Reading a minibinder's interface with a universal stress protein

The target is a universal stress protein from Brachymonas, possibly a single domain of it: MKILIAIDGSQVSHHEVQHALQLVRNGLQASFVLANVQEAPSTYERLTAQGNEEMLANVAFGAGTDALAESVRLIEQAGVSYITEVISSGNPAQSIIELVHLHGCNLIITGTRAQSRLRNVLGGSVSRELIDDAPVPVLVVKLPDPILSEP

The starting design is a minibinder of 69 residues: NRKYPPPTKKEFKDNLKKMKELFKKLDFSDKEEVEVFLRFVQKLKGYYKPNFPVGELEKVEQELLKKLQ

A model of the two together, with the target as the first chain:
């Protein structure tokens, strides 16, 4: 079984990896595709790069590699087979779906930000698009909202 | 054979200066804009961290994180 894990380097990415590793500990034979999606360059990035598209691409690749670094360490410590992919161009959700087809993935694990006290379902736009469009099951991982633990 | 050349010291210094100029103009009351700037700073930090001291980027990052709390 091949599982694509969408990793942005945040705290929720750690929980995505832990859930994936728990499936393997419980007997699932799997390998991983660790995918980082870099958002389109911000206005600040474009102002800094001053039209240098090669610099924008280098920055995206370096930031993506850095965002994957902790997840790679965890998976290597667990002895599970993996590859990494950094996506820095095109629509992020469609690029993930292309990787699913390319690598023959059977499952996508993605994260979203835990809901605030407002309880809105406003996860990241990439995870919502994956739920709507992905050709395989999508497992969505959330962190508990600290504010919800008050009462 | 990297596709792109590794960053130079001049590039790092120029981009750090540009980031600081943009930081001075940032509207801290606009939390969406603060989040966008934070992601920009984090992206630069990840890019330069292997080769250059990123302490100034880390300081700006921490200030932005405090504003979002």

The site is mostly helical, running from the target's Y44 to D66, with loop residues such as E39 and Q50 alongside. Y44, L47, T48, M55 and V59 offer surface for packing, while E45 and D66 offer negative charge. Every structure here is modeled, so each effect on binding is a prediction and nothing has been measured. Changes are made in the binder, and each variant is compared with the baseline, the best design so far.

What happens with Y to Q at position 4, E to M at 33 and K to Y at 43? The variant is far less likely to bind, by the model, and has no reliable pose. In the baseline, Y4 lies against the target's A57 and N58, E33 hydrogen-bonds to its Y44, and K43 pairs with its E45. Any of these could be missed.

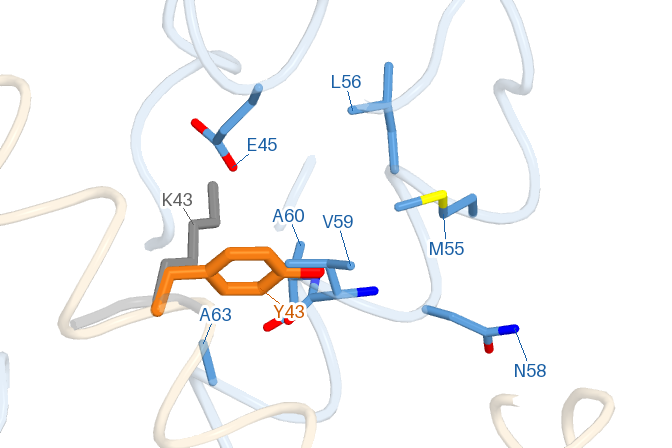
K to Y at 43, overlaid on the earlier pose near the target's E45, V59 and A63, with the old side chain gray, the new orange and target residues blue. Here and below, any dashes link polar atoms that lie close in one sampled model; the description keeps to bonds found in a majority of the models.

And K to F at position 43 alone? This is computed to be strongly unfavorable, again without a trustworthy pose. Lysine lays its carbon chain against the target's V59, A60 and A63, while its tip reaches E45 and the E39 backbone. A ring can make neither polar bond, which probably explains the loss.

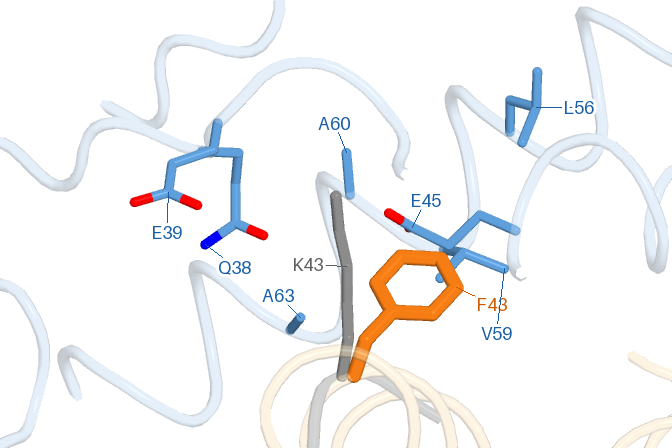
K to F at 43, overlaid on the earlier pose near the target's E39, E45 and V59.

How does F to L at position 40 fare? By the model it is more likely to bind, and it becomes the baseline. Leucine meets the same target residues, Y44, E45 and T48. Elsewhere, the binder's L26 reaches the target's Y44, and its E11 and Y47 reach M55, so the smaller side chain may let the surfaces settle differently.

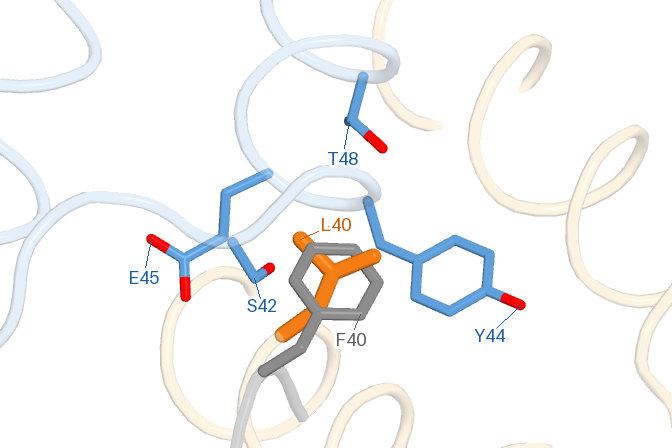
F to L at 40, beside the target's Y44, E45 and T48.

What about K to Q at position 18, E to L at 32 and E to W at 33? The set is computed to be very unfavorable, and its placement is uncertain. K18 had touched the target's L47, T48 and Q50, while E32 had no steady partner. Tryptophan replaces the glutamate that bonds to the target's Y44, a plausible but unisolated cause.

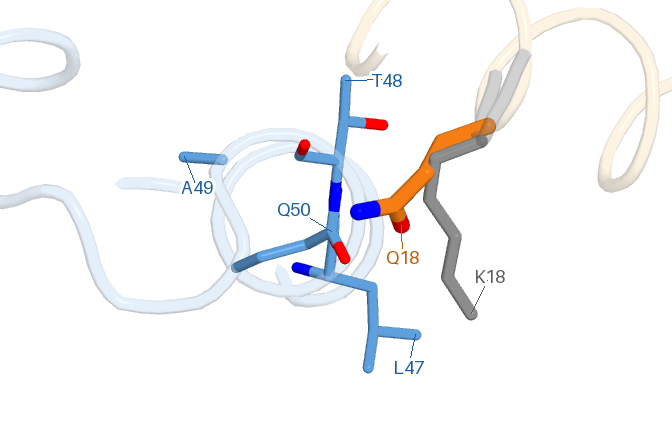
K to Q at 18, overlaid on the earlier pose near the target's L47, T48 and Q50.

Suppose we make F to M at position 37 and Y to F at 47? Binding becomes much less likely, by the model, with no dependable pose. Both changes alter aromatic contacts: F37 had rested against the target's Y44, and Y47 against its M55, N58 and V59.

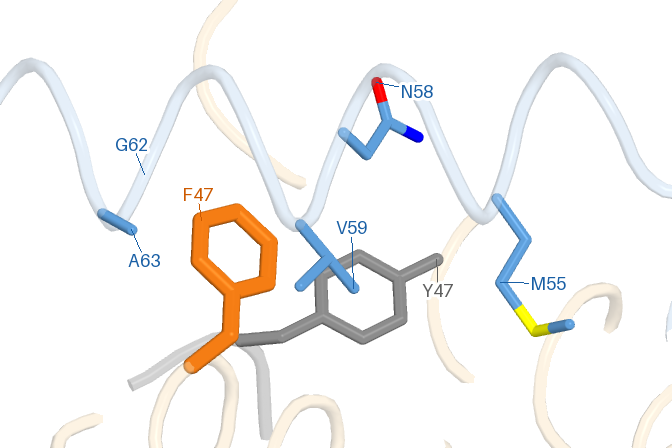
Y to F at 47, with the target's M55, N58 and V59.

What does Y to F at position 47 do by itself? It too is computed to be strongly unfavorable, and the pose is unresolved. Removing the hydroxyl is enough in this baseline, although Y47 showed no hydrogen bond to the target. The contacts do not explain it.

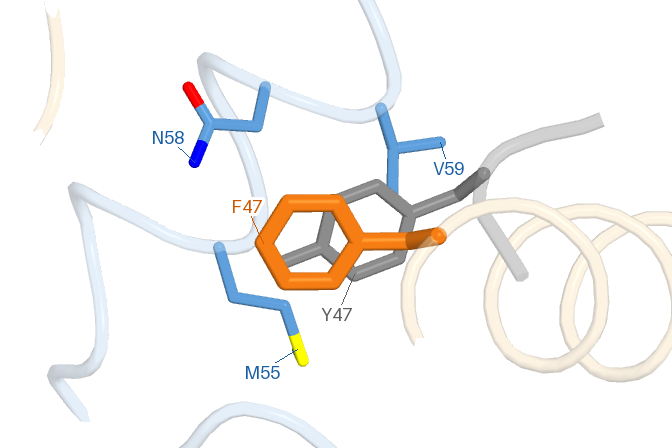
Y to F at 47, near the target's M55, N58 and V59.

Where do D to L at position 14, L to V at 22 and E to R at 32 take us? To a variant far less likely to bind, by the model, and not reliably placed. D14 only grazed the target's Q50 and E32 had no regular contact, but L22 lay against its Y44 and L47. Valine may be too short, though the changes cannot be separated.

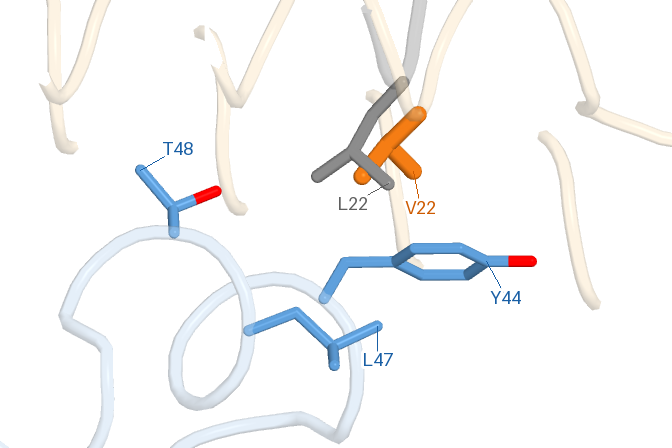
L to V at 22, beside the target's Y44, L47 and T48.

What of N to Q at position 15 with L back to F at 40? The pair is computed to be favorable and is carried forward. Asparagine touched the target's M55; the longer glutamine also hydrogen-bonds to the side chain and backbone of its T48. The binder's K18 gains bonds to the target's T48 backbone and Q50, while F40 has the same neighbors as leucine. These polar bonds may outweigh whatever leucine offered.

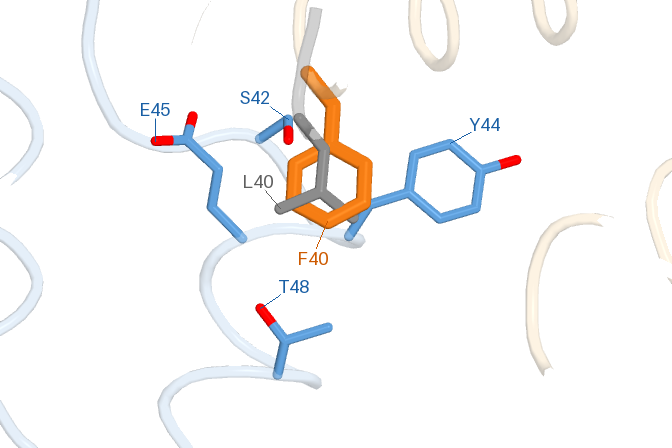
L to F at 40, with the target's Y44, E45 and T48.

How about Q to K at position 15, V to L at 36 and K to R at 43? By the model, binding is far less likely. Yet K15 still bonds to the target's T48, L36 still meets its Y44, and R43 keeps the E45 salt bridge and bonds to the E39 backbone. Packing thins, however: positions 11 and 15 leave the target's M55, 22 leaves its Y44, and 43 leaves its A60. Longer side chains may fit less snugly.

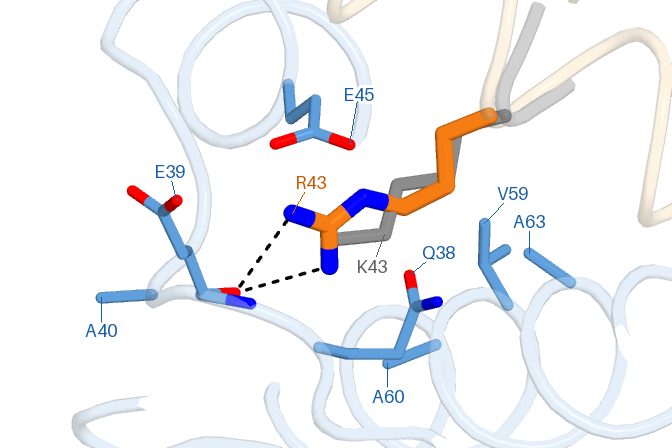
K to R at 43, among the target's E39, E45, V59 and A63.

What follows from K to R at position 18 with F to E at 37? The result is computed to be very unfavorable. The pose shifts, and R18 keeps the bond to the target's T48 backbone but loses the one to its Q50. E37 hydrogen-bonds to the target's Y44, while the binder's E33 stops doing so. A charge may be a poor substitute for the ring beside that tyrosine.

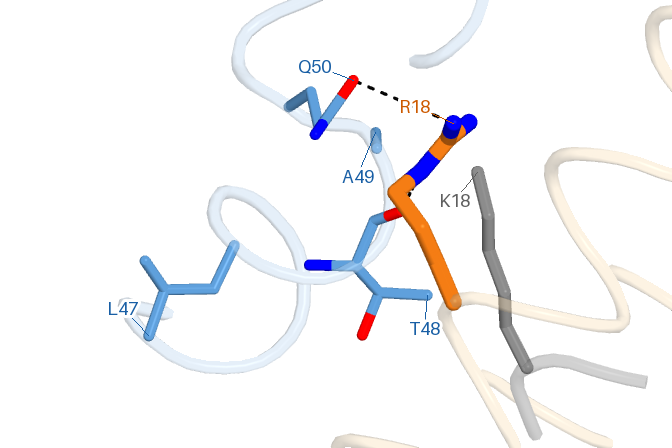
K to R at 18, near the target's T48 and Q50.

And K to R at position 18 with K to R at 49 and P to Q at 50? This variant is more likely to bind, by the model, and becomes the baseline. R18 keeps lysine's bonds and also lies against the target's Q50, while R49 preserves the salt bridge to D66. Where proline had no steady contact, the binder's Q50 bonds to the target's G62 backbone, although Q15 loses its bonds to T48. Credit is shared, but arginine at 18 is evidently acceptable, which points to E37 in the previous variant.

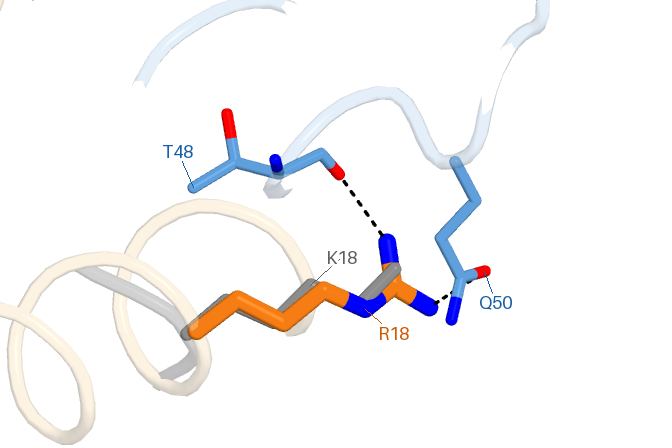
K to R at 18, with the target's T48 and Q50.

What does Y to F at position 47 do now, together with L to I at 65? The pair is computed to be roughly neutral, so the baseline stays. F47 covers the target's N58, V59 and G62 just as tyrosine did, and position 65 stays off the interface. The hydroxyl's importance seems to depend on the rest of the design.

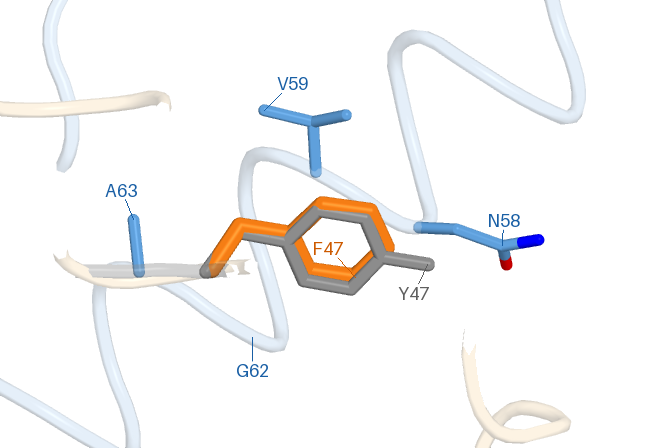
Y to F at 47, against the target's N58, V59 and G62.

What if we make Y to L at position 4, E to W at 11 and R to A at 18? The variant is about as likely to bind, by the model, and is not kept. L4 holds the target's N58 and F61 but leaves G62, and alanine gives up arginine's hydrogen bonds. W11 extends from the target's M55 to E54 and N58, perhaps compensating.

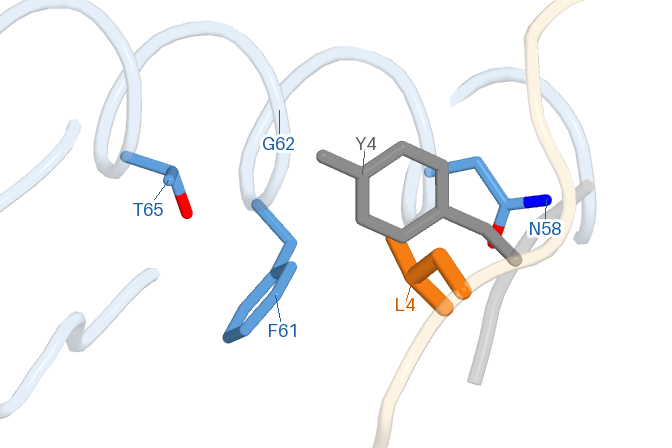
Y to L at 4, near the target's N58, F61 and G62.

Does E to Y at position 35 matter? Its computed effect is about nil, and the baseline stands. Glutamate had no steady partner, whereas tyrosine reaches the target's L122 and I147, outside the main site. Extra contact need not bring a predicted gain.

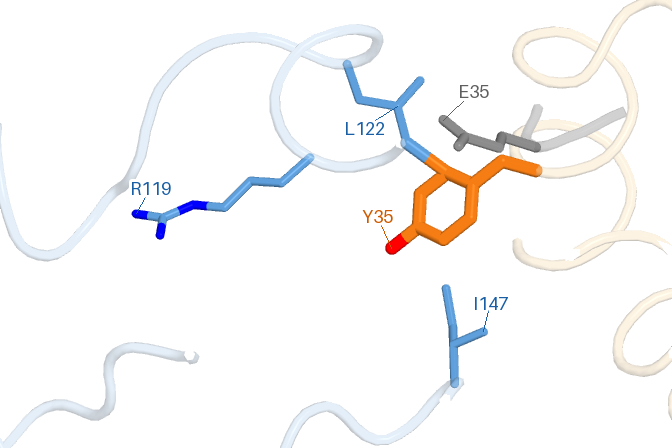
E to Y at 35, with the target's L122 and I147.

How do R to M at position 18, F to A at 37 and L to R at 68 fare? Together they are computed to be strongly unfavorable. M18 touches the target's T48 and Q50 without hydrogen bonds, A37 scarcely reaches its Y44, and position 68 stays off the interface. Since alanine at 18 was tolerated in other company, the missing ring at 37 is the likelier cause.

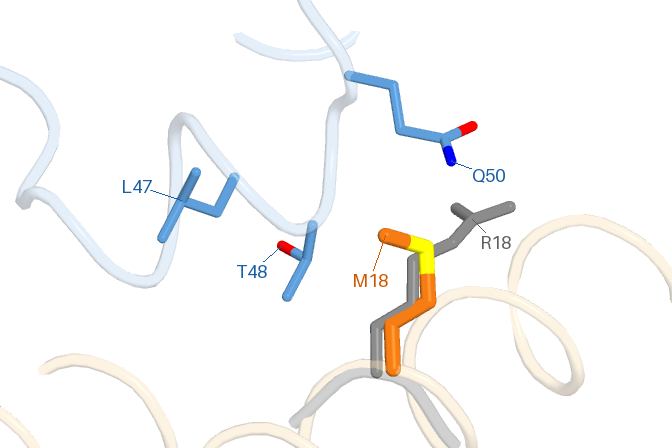
R to M at 18, beside the target's T48 and Q50.

What comes of Q to S at position 15, R to K at 18 and Q to R at 50? By the model, binding is about equally likely, and the baseline remains. Serine only brushes the target's T48 and M55, and K18 lies against its L47 and T48 without arginine's bonds. R50 trades the target's G62 backbone for a salt bridge with D66, which may balance the losses.

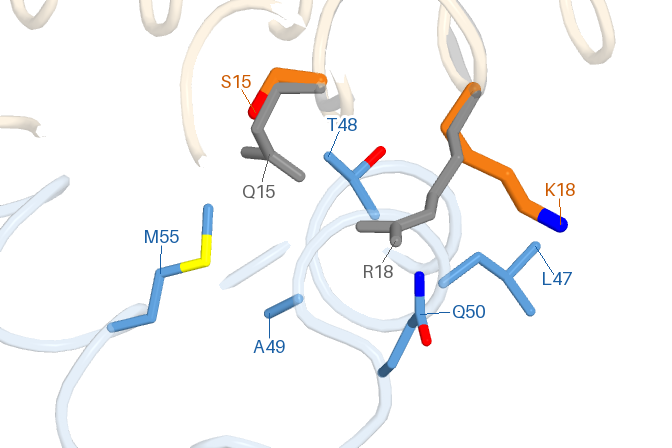
R to K at 18 and Q to S at 15, near the target's L47, T48, Q50 and M55.

And E to P at position 11 with E to D at 32? This is computed to make little difference and is not adopted. Proline mostly withdraws from the target's M55, and position 32 still has no steady partner, so neither glutamate appears essential.

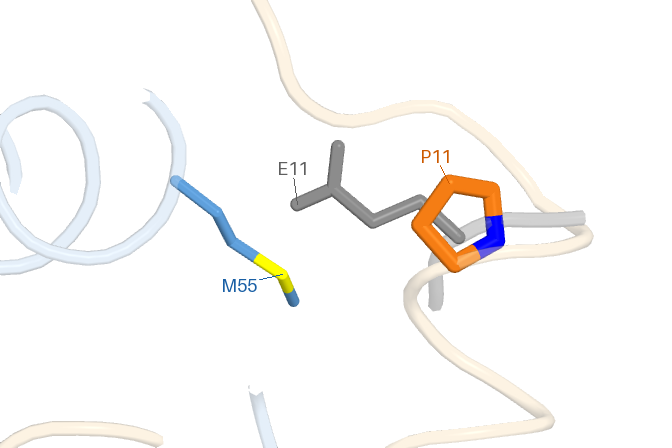
E to P at 11, beside the target's M55.

The best design overall carries N to Q at 15, K to R at 18, K to R at 49 and P to Q at 50, with F40 restored. By the model it is far more likely to bind than the start, and its interface is confidently predicted: NRKYPPPTKKEFKDQLKRMKELFKKLDFSDKEEVEVFLRFVQKLKGYYRQNFPVGELEKVEQELLKKLQ

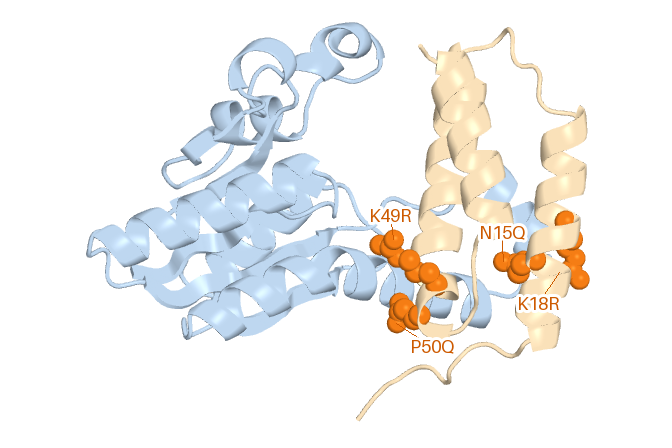
The final complex, target pale blue and binder pale orange, with side chains that differ from the start as orange spheres.

So what does this target want? The predictions favor surrounding its Y44 with nonpolar binder side chains, L22, V36, F37 and either F or L at 40, with E33 supplying a hydrogen bond. They favor lysine at 43, spanning the target's V59 and A60 to reach E45, and a ring at 47 over its N58 and V59, with tyrosine the safer choice.

Around this core, they favor a positive residue facing the target's D66, and long polar side chains at binder positions 15, 18 and 50 that can reach its T48, Q50 and G62, though these allow trade-offs. Positions 4, 11 and 35 appear more forgiving. The predictions argue against an aromatic at 43 and, less directly because other changes came along, against replacing E33 or F37 or shortening L22.